Q: One methionine on the target lies under both contact helices of this 93-residue minibinder. The target is MalR, a LacI-family repressor of the maltose operon from Eubacteriales.

Its sequence is: MEENTNKRSQAHSITIGDIARELGCSKTTVSRAISGKGRIGKETRERILSYIEECEYKPNVIAKSLAKSKTYNFAVVLPGDQDVAEIPFFQNCLLGVCEMAAGVDYDVIVTTVENDDISRLVKLVQNHKVDGVILTRSLLHDEPAEYLKKEGIPFVMIGSSEDKSIIQIDNHHIEACKELTNVLIMQNLKKLAFIGGNSNHIVSQKRYQGFMEGLAAFDIEPNKELIHLDATTKVLVDKAVTEILKHPVDCIVCMDDVICGQVLLDLEEKDIKIPDDIKVASFYDSFSLASHNPAITAVKFKVKDLGITACRILNDIVNGREVASRTLLGYEIALKASTKRK

The starting binder is: GNSSVRTKANIMAVVAELFGDEDEDDIYEKIEEFIDEYKDFLVNYAKELLEDDDDDDDDEDDEEYEEEVMEVLEELKDEMIEAVEEEKEEENQ

Backbone model:
């Protein structure tokens, strides 16, 4: 256990107050010397500036030295343009962050970013409220990540980015979705339909790639009439289901639980029975899918562990330890009645 | 690694689900049909298991390597039979 004396000694930095004490003048006089505004004698100003230069003091350095006092807070940034209370992923991820943070004597400050407005994150950083930041969503044009890189604030991303300088923690989306697709094929479900989400989202791209690789592992050509991407609304999902049902199909594979939920409603409205008439699987599990009748075959990701791991890695970064650029967490395949034969 | 362990668990779960209702005398035949149906996938999986056991063993000729692959497949077949038999016992309980 390190002593407080060592921390003070190692974290020594010069402040306006330190300069004032050393030179025997007021903080106001030091501020005037630095700014060049207000009344100050030439000799006094030169004395102060000469001392500052000797100590390598600069106005921005002083502000950054004050900001570099540890706060023992981590920020978690949630999407404000989604109903976070209705999305268990963010709740479970946050609980994982909080559990790990407590284990390393950190508290968690939760904030949101909305659309093109990251001002809440900017305020936290500029007010020196946090030692580091955890981002919980990745975008193709990720303004929060760009801001944090520019400010030099430690941060990690739960998600994926092509920018390898960003420390990333994610799931094995491609491998998980490939494995479930392989399981479905080995159950003799070879005519697979796929309903994908917003193709501008990295997770949608990766899960579709996993589906395609799963087909390729068995030399099955993708059937473009059974593949419907960008089904981002109830109407678009309904259209995809309607088109899929015009063709021989063994199983509808859904990119996530939201799409799957709409598929289940559509099939019920059409009086189509699961698993007897058609099978259904999802590349993301949820309480709603697990409690459905029949229970829905799905990929189960370790969402709380994402939060725990992200926080552990952020703590390592804050303490100057080397970390991997990218960390991928495991998953489980939950084979359930929605894909089983009768 | 972990991918190989999950793949085996998936295969065992699939055969148990597919053949758990079969008569005991038919299990071997059904599993042989399964292996024939998905031979390329199972061969590739067997090759992955050999790579996990040994680091870069390129001293073997092609015939010896293929024999090792087929031995792994026979072990998988035995495990598949066991998985189906365990499923039948659980269903009858």
């Amino acid at each position: 256990m390190e002593e407080n004396t060592n921390k003070r000694s190692q974290a020594h930095s010069i402040t306006i107050g330190d300069i004032a004490r050393e030179l025997g003048c007021s903080k106001t006089t030091v501020s005037r010397a630095i700014s060049g505004k207000g009344r100050i004698g030439k000799e006094t100003r030169e004395r102060i500036l000469s001392y500052i230069e000797e100590c390598e003091y600069k106005p921005n350095v002083i502000a950054k030295s004050l900001a570099k006092s540890k706060t023992y807070n981590f920020a978690v940034v949630l999407p404000g343009d989604q109903d976070v209370a209705e999305i268990p992923f963010f709740q479970n991820c946050l609980l994982g962050v909080c559990e790990m943070a407590a284990g390393v004597d950190y508290d968690v400050i939760v904030t949101t970013v909305e659309n093109d407005d990251i001002s809440r994150l900017v305020k936290l950083v500029q007010n020196h409220k946090v030692d580091g930041v955890i981002l919980t969503r990745s975008l193709l044009h990720d303004e929060p990540a760009e801001y944090l890189k520019k400010e030099g604030i430690p941060f990690v991303m739960i998600g994926s980015s092509e920018d390898k300088s960003i420390i990333q923690i994610d799931n094995h989306h491609i491998e998980a979705c490939k494995e479930l697709t392989n399981v479905l094929i080995m159950q003799n479900l070879k005519k697979l339909a796929f309903i994908g989400g917003n193709s501008n989202h990295i997770v949608s791209q990766k899960r579709y790639q996993g589906f395609m690789e799963g087909l390729a592992a068995f030399d099955i050509e993708p059937n473009k009439e059974l593949i419907h991407l960008d089904a981002t609304t109830k109407v678009l999902v309904d259209k995809a289901v309607t088109e899929i049902l015009k063709h021989p199909v063994d199983c509808i594979v859904c990119m996530d639980d939201v799409i799957c939920g709409q598929v289940l409603l559509d099939l019920e409205e059409k009086d189509i029975k699961i698993p007897d008439d058609i099978k259904v699987a999802s590349f993301y599990d949820s309480f709603s899918l697990a409690s459905h009748n029949p229970a829905i075959t799905a990929v189960k990701f370790k969402v709380k562990d994402l939060g725990i791991t992200a926080c552990r890695i952020l703590n390592d970064i804050v303490n100057g330890r080397e970390v991997a650029s990218r960390t991928l967490l495991g998953y489980e395949i939950a084979l359930k009645a929605s894909t089983k034969r009768k | 690694g972990n991918s190989s362990v999950r793949t085996k668990a998936n295969i065992m779960a699939v055969v148990a689900e597919l053949f758990g209702d079969e008569d005991e005398d038919d299990i071997y035949e059904k599993i042989e049909e399964f292996i024939d149906e998905y031979k390329d996938f199972l061969v590739n999986y067997a090759k992955e298991l050999l790579e996990d056991d040994d680091d870069d063993d390129d001293d073997e000729d092609d015939e010896e390597y293929e024999e090792e692959v087929m031995e792994v497949l026979e072990e998988l077949k035995d495990e598949m039979i066991e998985a189906v038999e365990e499923e039948k016992e659980e269903e009858n309980q």

What surrounds that methionine?

A: It is M186, on a target helix, covered by I11 and V14 from binder helix 1 and F34, Y38 and F41 from helix 2. Around it the target offers polar and charged residues, including E179, Q187, K190, K340 and R341. Every structure and outcome here is a computed prediction, with no measurement behind it.

Q: The first mutant changes V to I at position 14. How does it do?

A: V14, in helix 1, rests against the target's M186 and Q187. The predicted effect is strongly negative, so the starting design stays. I14 keeps those contacts and reaches the target's V183, while the binder's L18 loses touch with Q187. The extra methyl group probably crowds a space that valine already fills.

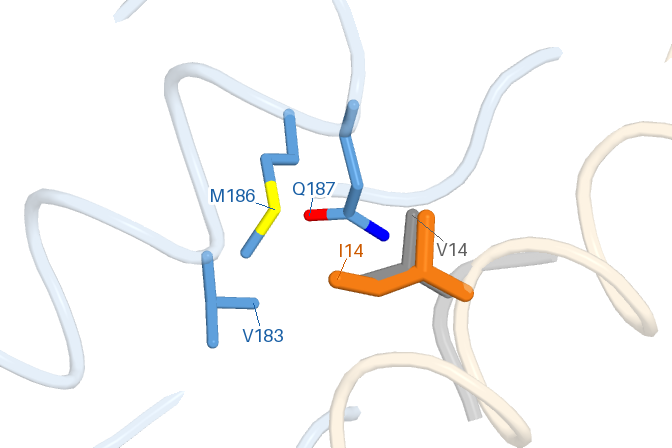
V to I at position 14, with the old side chain gray, the new one orange, and target residues V183, M186 and Q187 blue. Here and below, any dashes link polar atoms that lie close in one sampled model; some don't hold up in repeat predictions, and the text doesn't count them.

Q: What about R to H at position 6?

A: R6, in helix 1, forms a salt bridge with the target's E179, and both lies against and hydrogen-bonds to its Y331. This mutant ranks worse and is dropped. H6 still touches Y331 but makes neither polar link. Histidine is shorter and mostly uncharged, which likely explains the loss. New contacts from binder S3 to target E175 and binder V14 to target V183 do not make up for it.

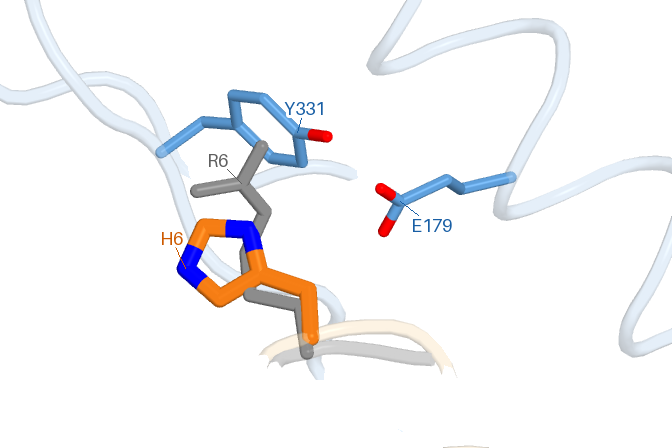
R to H at position 6, beside the target's E179 and Y331.

Q: And D to P at position 40?

A: D40, in helix 2, sits near another negative charge, the target's D219. The ranking is essentially unchanged, and aspartate stays. P40 only grazes D219, and the binder's R6 gains a salt bridge with target E175. Proline's cost to a helix may cancel the relief from repulsion, or the repulsion may matter little.

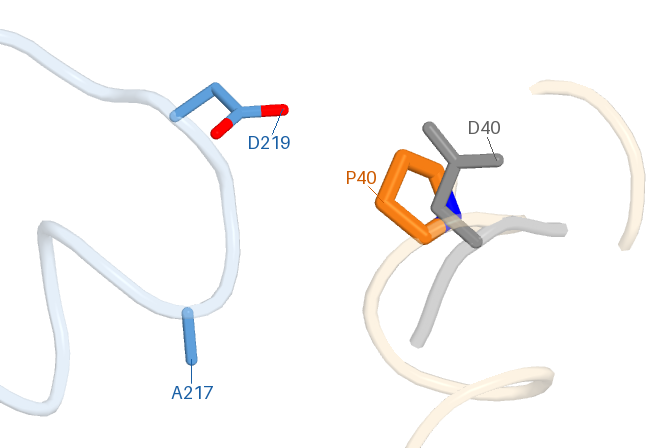
D to P at position 40, with the target's A217 and D219.

Q: What happens with E to D at position 17?

A: E17, in helix 1, leans on the target's K340 and hydrogen-bonds to the backbone of its R341. The predicted effect is positive, making this the best design so far. D17 keeps both interactions and adds a hydrogen bond to target Q187. Being one carbon shorter seems to place the same charge where it can serve both Q187 and the target's loop.

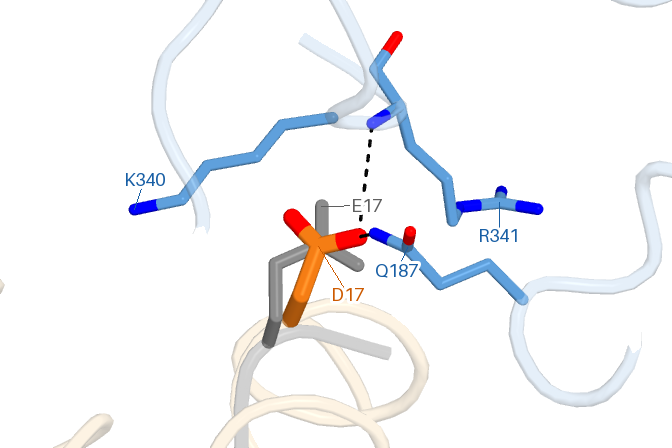
E to D at position 17, among the target's Q187, K340 and R341.

Q: With D17 carried forward, what does T to K at position 7 do?

A: T7, in helix 1, hardly reaches the target's E179. The mutant ranks better, so K7 joins D17 in the best design so far. The lysine lies against E179, and the binder's R6 gains a hydrogen bond to the backbone of target Y331. A longer, positive side chain plausibly suits this acidic spot, although K7 shows no salt bridge.

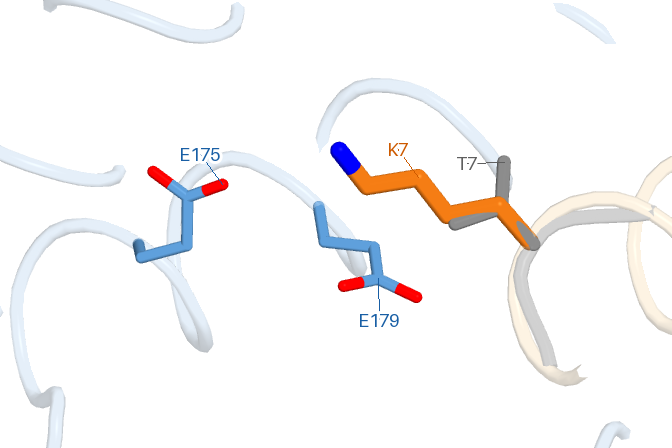
T to K at position 7, near the target's E175 and E179, with the old binder laid onto the new pose.

Q: How does F to Y at position 41 compare?

A: F41, in helix 2, nestles against the target's N182, M186 and F218. The predicted effect is neutral, and phenylalanine is retained. Y41 touches the same residues, while the binder's D17 picks up packing against target R341. The ring appears to do the work, with little added by the hydroxyl.

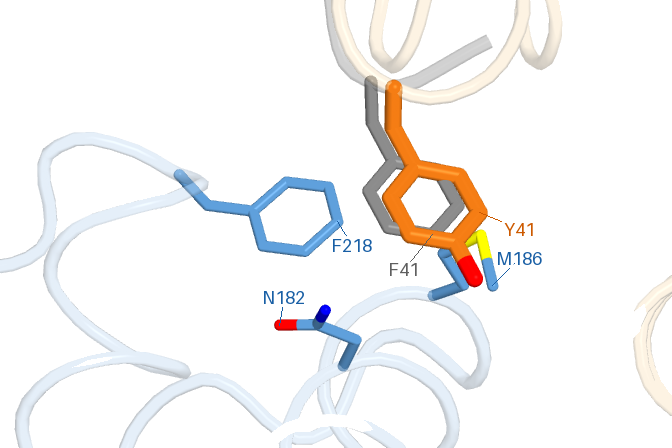
F to Y at position 41, with the target's N182, M186 and F218.

Q: What of M to Q at position 70?

A: M70 is in helix 3 and has no lasting contact with the target. The mutant ranks level with the best design so far and is not kept. Q70 makes no such contact either, so the added polarity presumably goes unfelt at the interface.

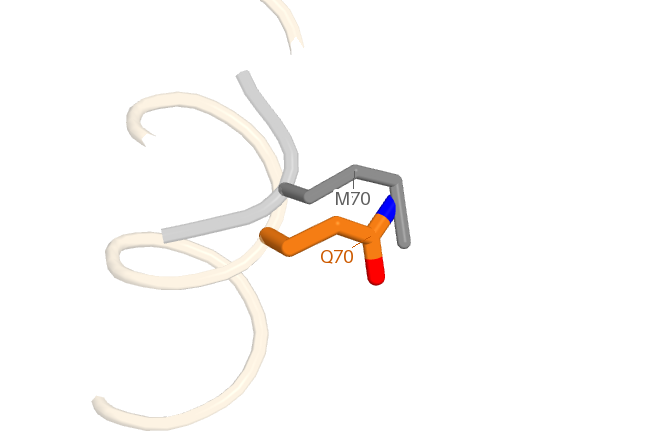
M to Q at position 70, with no target residue near enough to draw.

Q: And E to M at position 60?

A: E60 lies in a binder loop, without a regular target partner. The ranking holds steady, and glutamate remains. M60 finds no partner either, and a hydrophobic side chain probably offers little without a surface to cover.

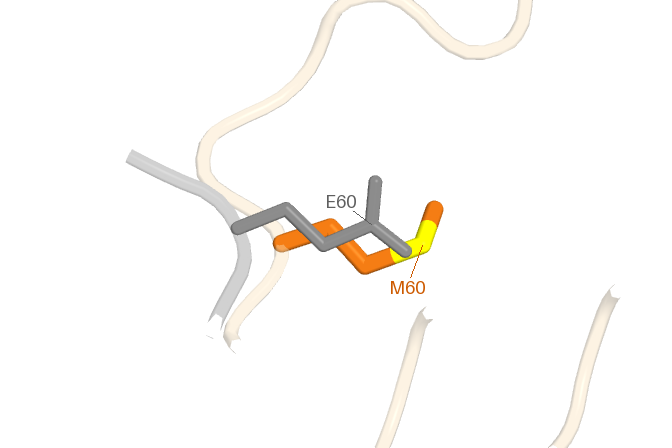
E to M at position 60, with no target residue in drawing range.

Q: How about D to N at position 52?

A: D52 belongs to helix 2 but does not consistently touch the target. This mutant ranks about the same and is set aside. N52 also forms no stable contact, which suggests that the interface does not rely on this charge.

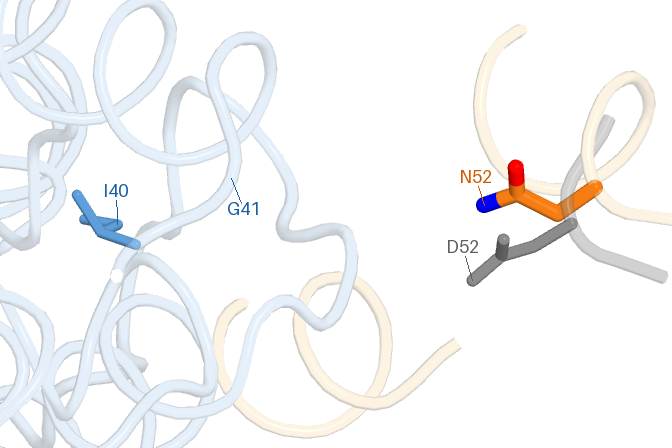
D to N at position 52, with the target's I40 and G41.

Q: What does the same exchange do in helix 1, D to N at position 17?

A: D17 hydrogen-bonds to the target's Q187 and R341 and rests on its K340. Here the predicted effect is negative, so aspartate stays. N17 keeps only the K340 contact. The binder also loses a salt bridge from D21 to target R341, and the bond from R6 to the backbone of target Y331. Packing gained by binder N10 on target I333 and binder Y38 on target I185 does not compensate. Asparagine is nearly the same size, so the likely cause is the loss of a charged hydrogen-bond acceptor beside a basic loop.

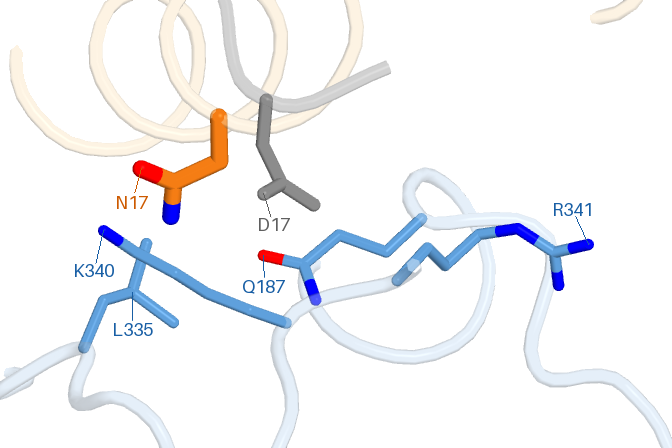
D to N at position 17, with the target's Q187, L335, K340 and R341.

Q: And next door, L to N at position 18?

A: In the best design so far, L18 of helix 1 touches the target's Q187. There is no clear shift in rank, and leucine is kept. N18 instead hydrogen-bonds to the backbone of target M186, and binder V14 gains contact with target V183. This looks like an even trade of packing for a polar bond.

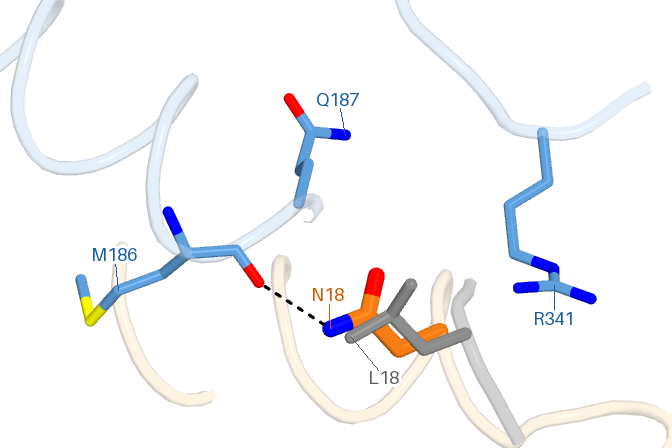
L to N at position 18, beside the target's M186, Q187 and R341.

Q: What comes of D to T at position 55?

A: D55 sits in an acidic binder loop with no persistent target contact. The predicted effect is neutral, so the edit is left out. T55 is equally unengaged, and removing one charge among so many probably changes little.

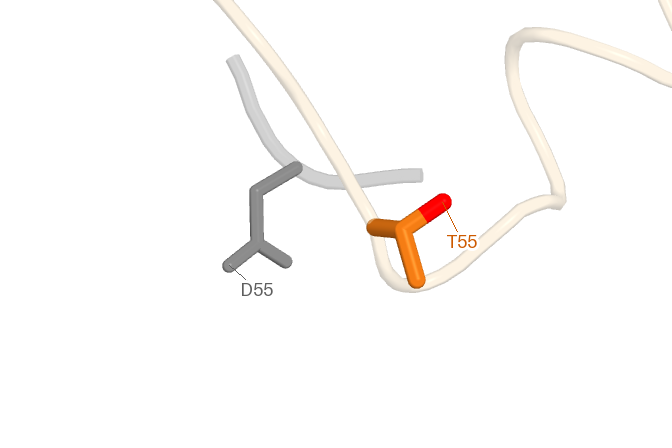
D to T at position 55, with the old binder laid onto the new pose and no target residue close enough to show.

Q: And D to E at position 56?

A: D56, in the same loop, has no settled partner on the target. The two designs rank alike, and aspartate stays. E56 carries the same charge farther out, but apparently finds nothing to hold.

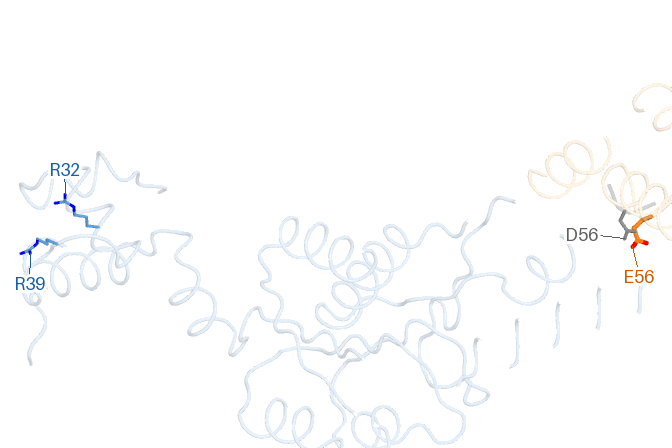
D to E at position 56, with the target's R32 and R39.

Q: How does S to N at position 3 fare?

A: S3, near the start of helix 1, makes no sustained target contact. The ranking is about the same, so serine remains. N3 makes none either, and its amide seems to go unused.

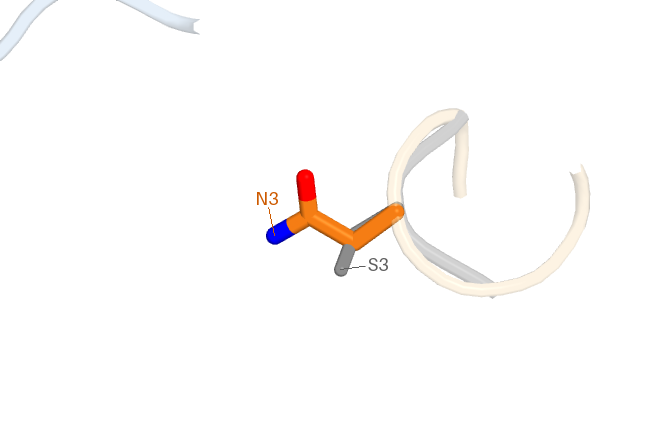
S to N at position 3, with no target residue near enough to appear.

Q: What about F to T at position 34?

A: F34, in helix 2, presses against the target's M186. This mutant ranks far worse and is discarded. The binder can no longer be placed reliably on the target, so no contacts can be assigned to T34. A small polar side chain probably leaves a gap over the methionine, and it may also weaken the binder's own helical packing.

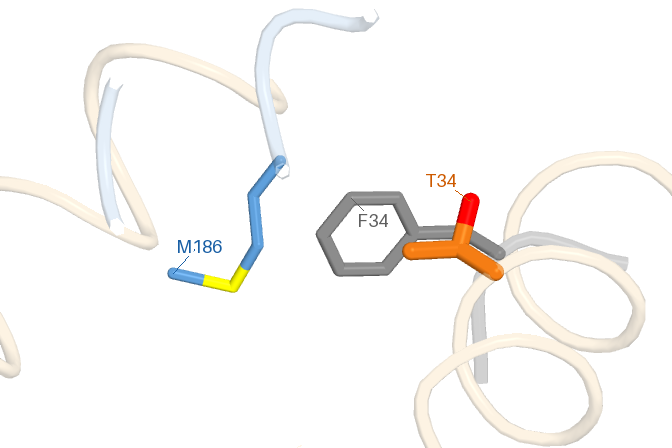
F to T at position 34, by the target's M186, with the mutant laid onto the earlier design's pose.

Q: What does N to E at position 2 do?

A: N2, at the tip of helix 1, has no steady hold on the target. The predicted effect is neutral, and the edit is not adopted. E2 just brushes the target's K302. The charges are complementary, but the encounter is likely too marginal to count.

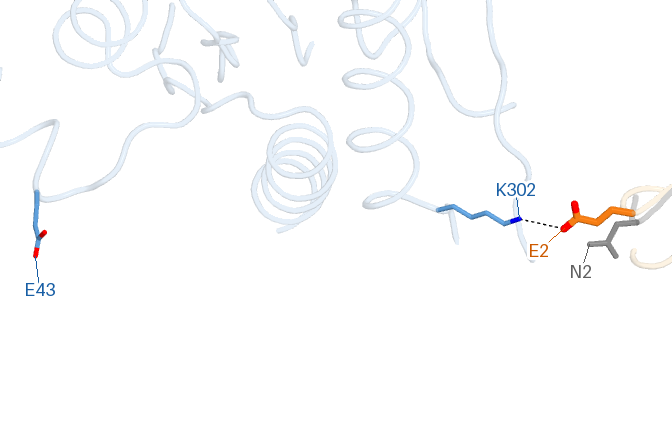
N to E at position 2, with the target's E43 and K302.

Q: And D to R at position 56?

A: The loop residue D56 still lacks a regular target contact. Reversing its charge leaves the rank much as it is, and aspartate is retained. R56 gains no stable partner. Together with the glutamate mutant, this suggests that neither length nor charge matters much here.

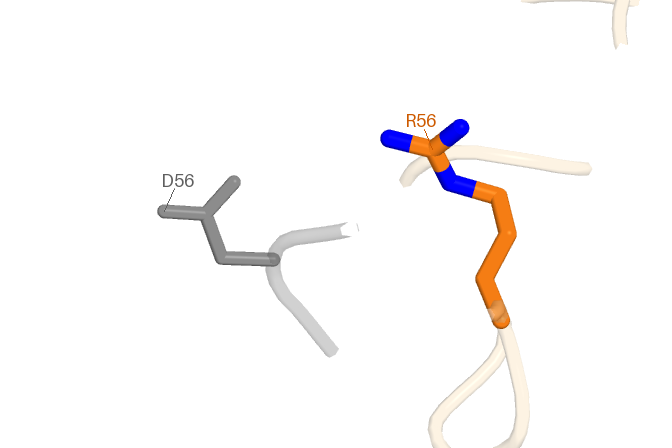
D to R at position 56, with the old binder laid onto the new pose and no target residue within drawing range.

Q: Which design comes out best overall?

A: The one combining E to D at position 17 with T to K at position 7. It ranks better than the start, and its interface is predicted with confidence.

Its sequence is: GNSSVRKKANIMAVVADLFGDEDEDDIYEKIEEFIDEYKDFLVNYAKELLEDDDDDDDDEDDEEYEEEVMEVLEELKDEMIEAVEEEKEEENQ

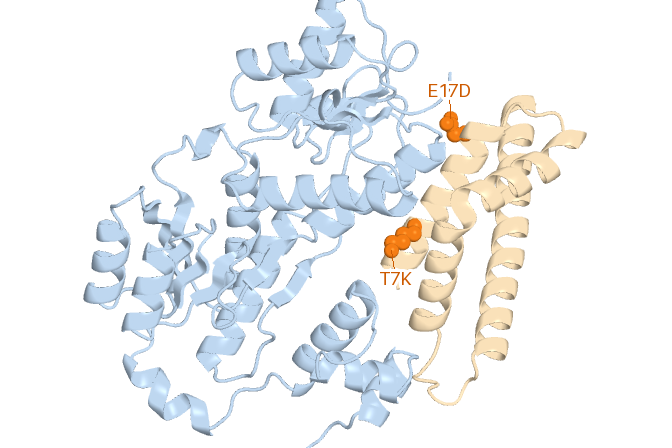
The whole final complex, with the target pale blue, the binder pale orange, and the changed side chains K7 and D17 as orange spheres.

Q: So what does this target want from a binder?

A: The predictions favor a closely fitted hydrophobic cover over the target's M186. On the binder, that means a compact valine at 14, a large nonpolar side chain like phenylalanine at 34, and an aromatic ring at 41, where phenylalanine and tyrosine serve alike. Binder Y38 adds to that cover and E37 pairs with target K190, though no mutant tests either.

Around this center, they favor complementary charges with suitable reach. Arginine at 6 and lysine at 7 face the target's E179, with the arginine also bonding to its Y331. A short, acidic aspartate at 17 meets the target's Q187, K340 and R341, and binder D21 also pairs with that arginine.

The edits tried at binder positions 18 and 40, at the start of helix 1, in the acidic loop and elsewhere off the interface make little predicted difference. What the predictions advise against is extra bulk at 14, a small polar residue at 34, histidine in place of arginine at 6, and removing the negative charge at 17.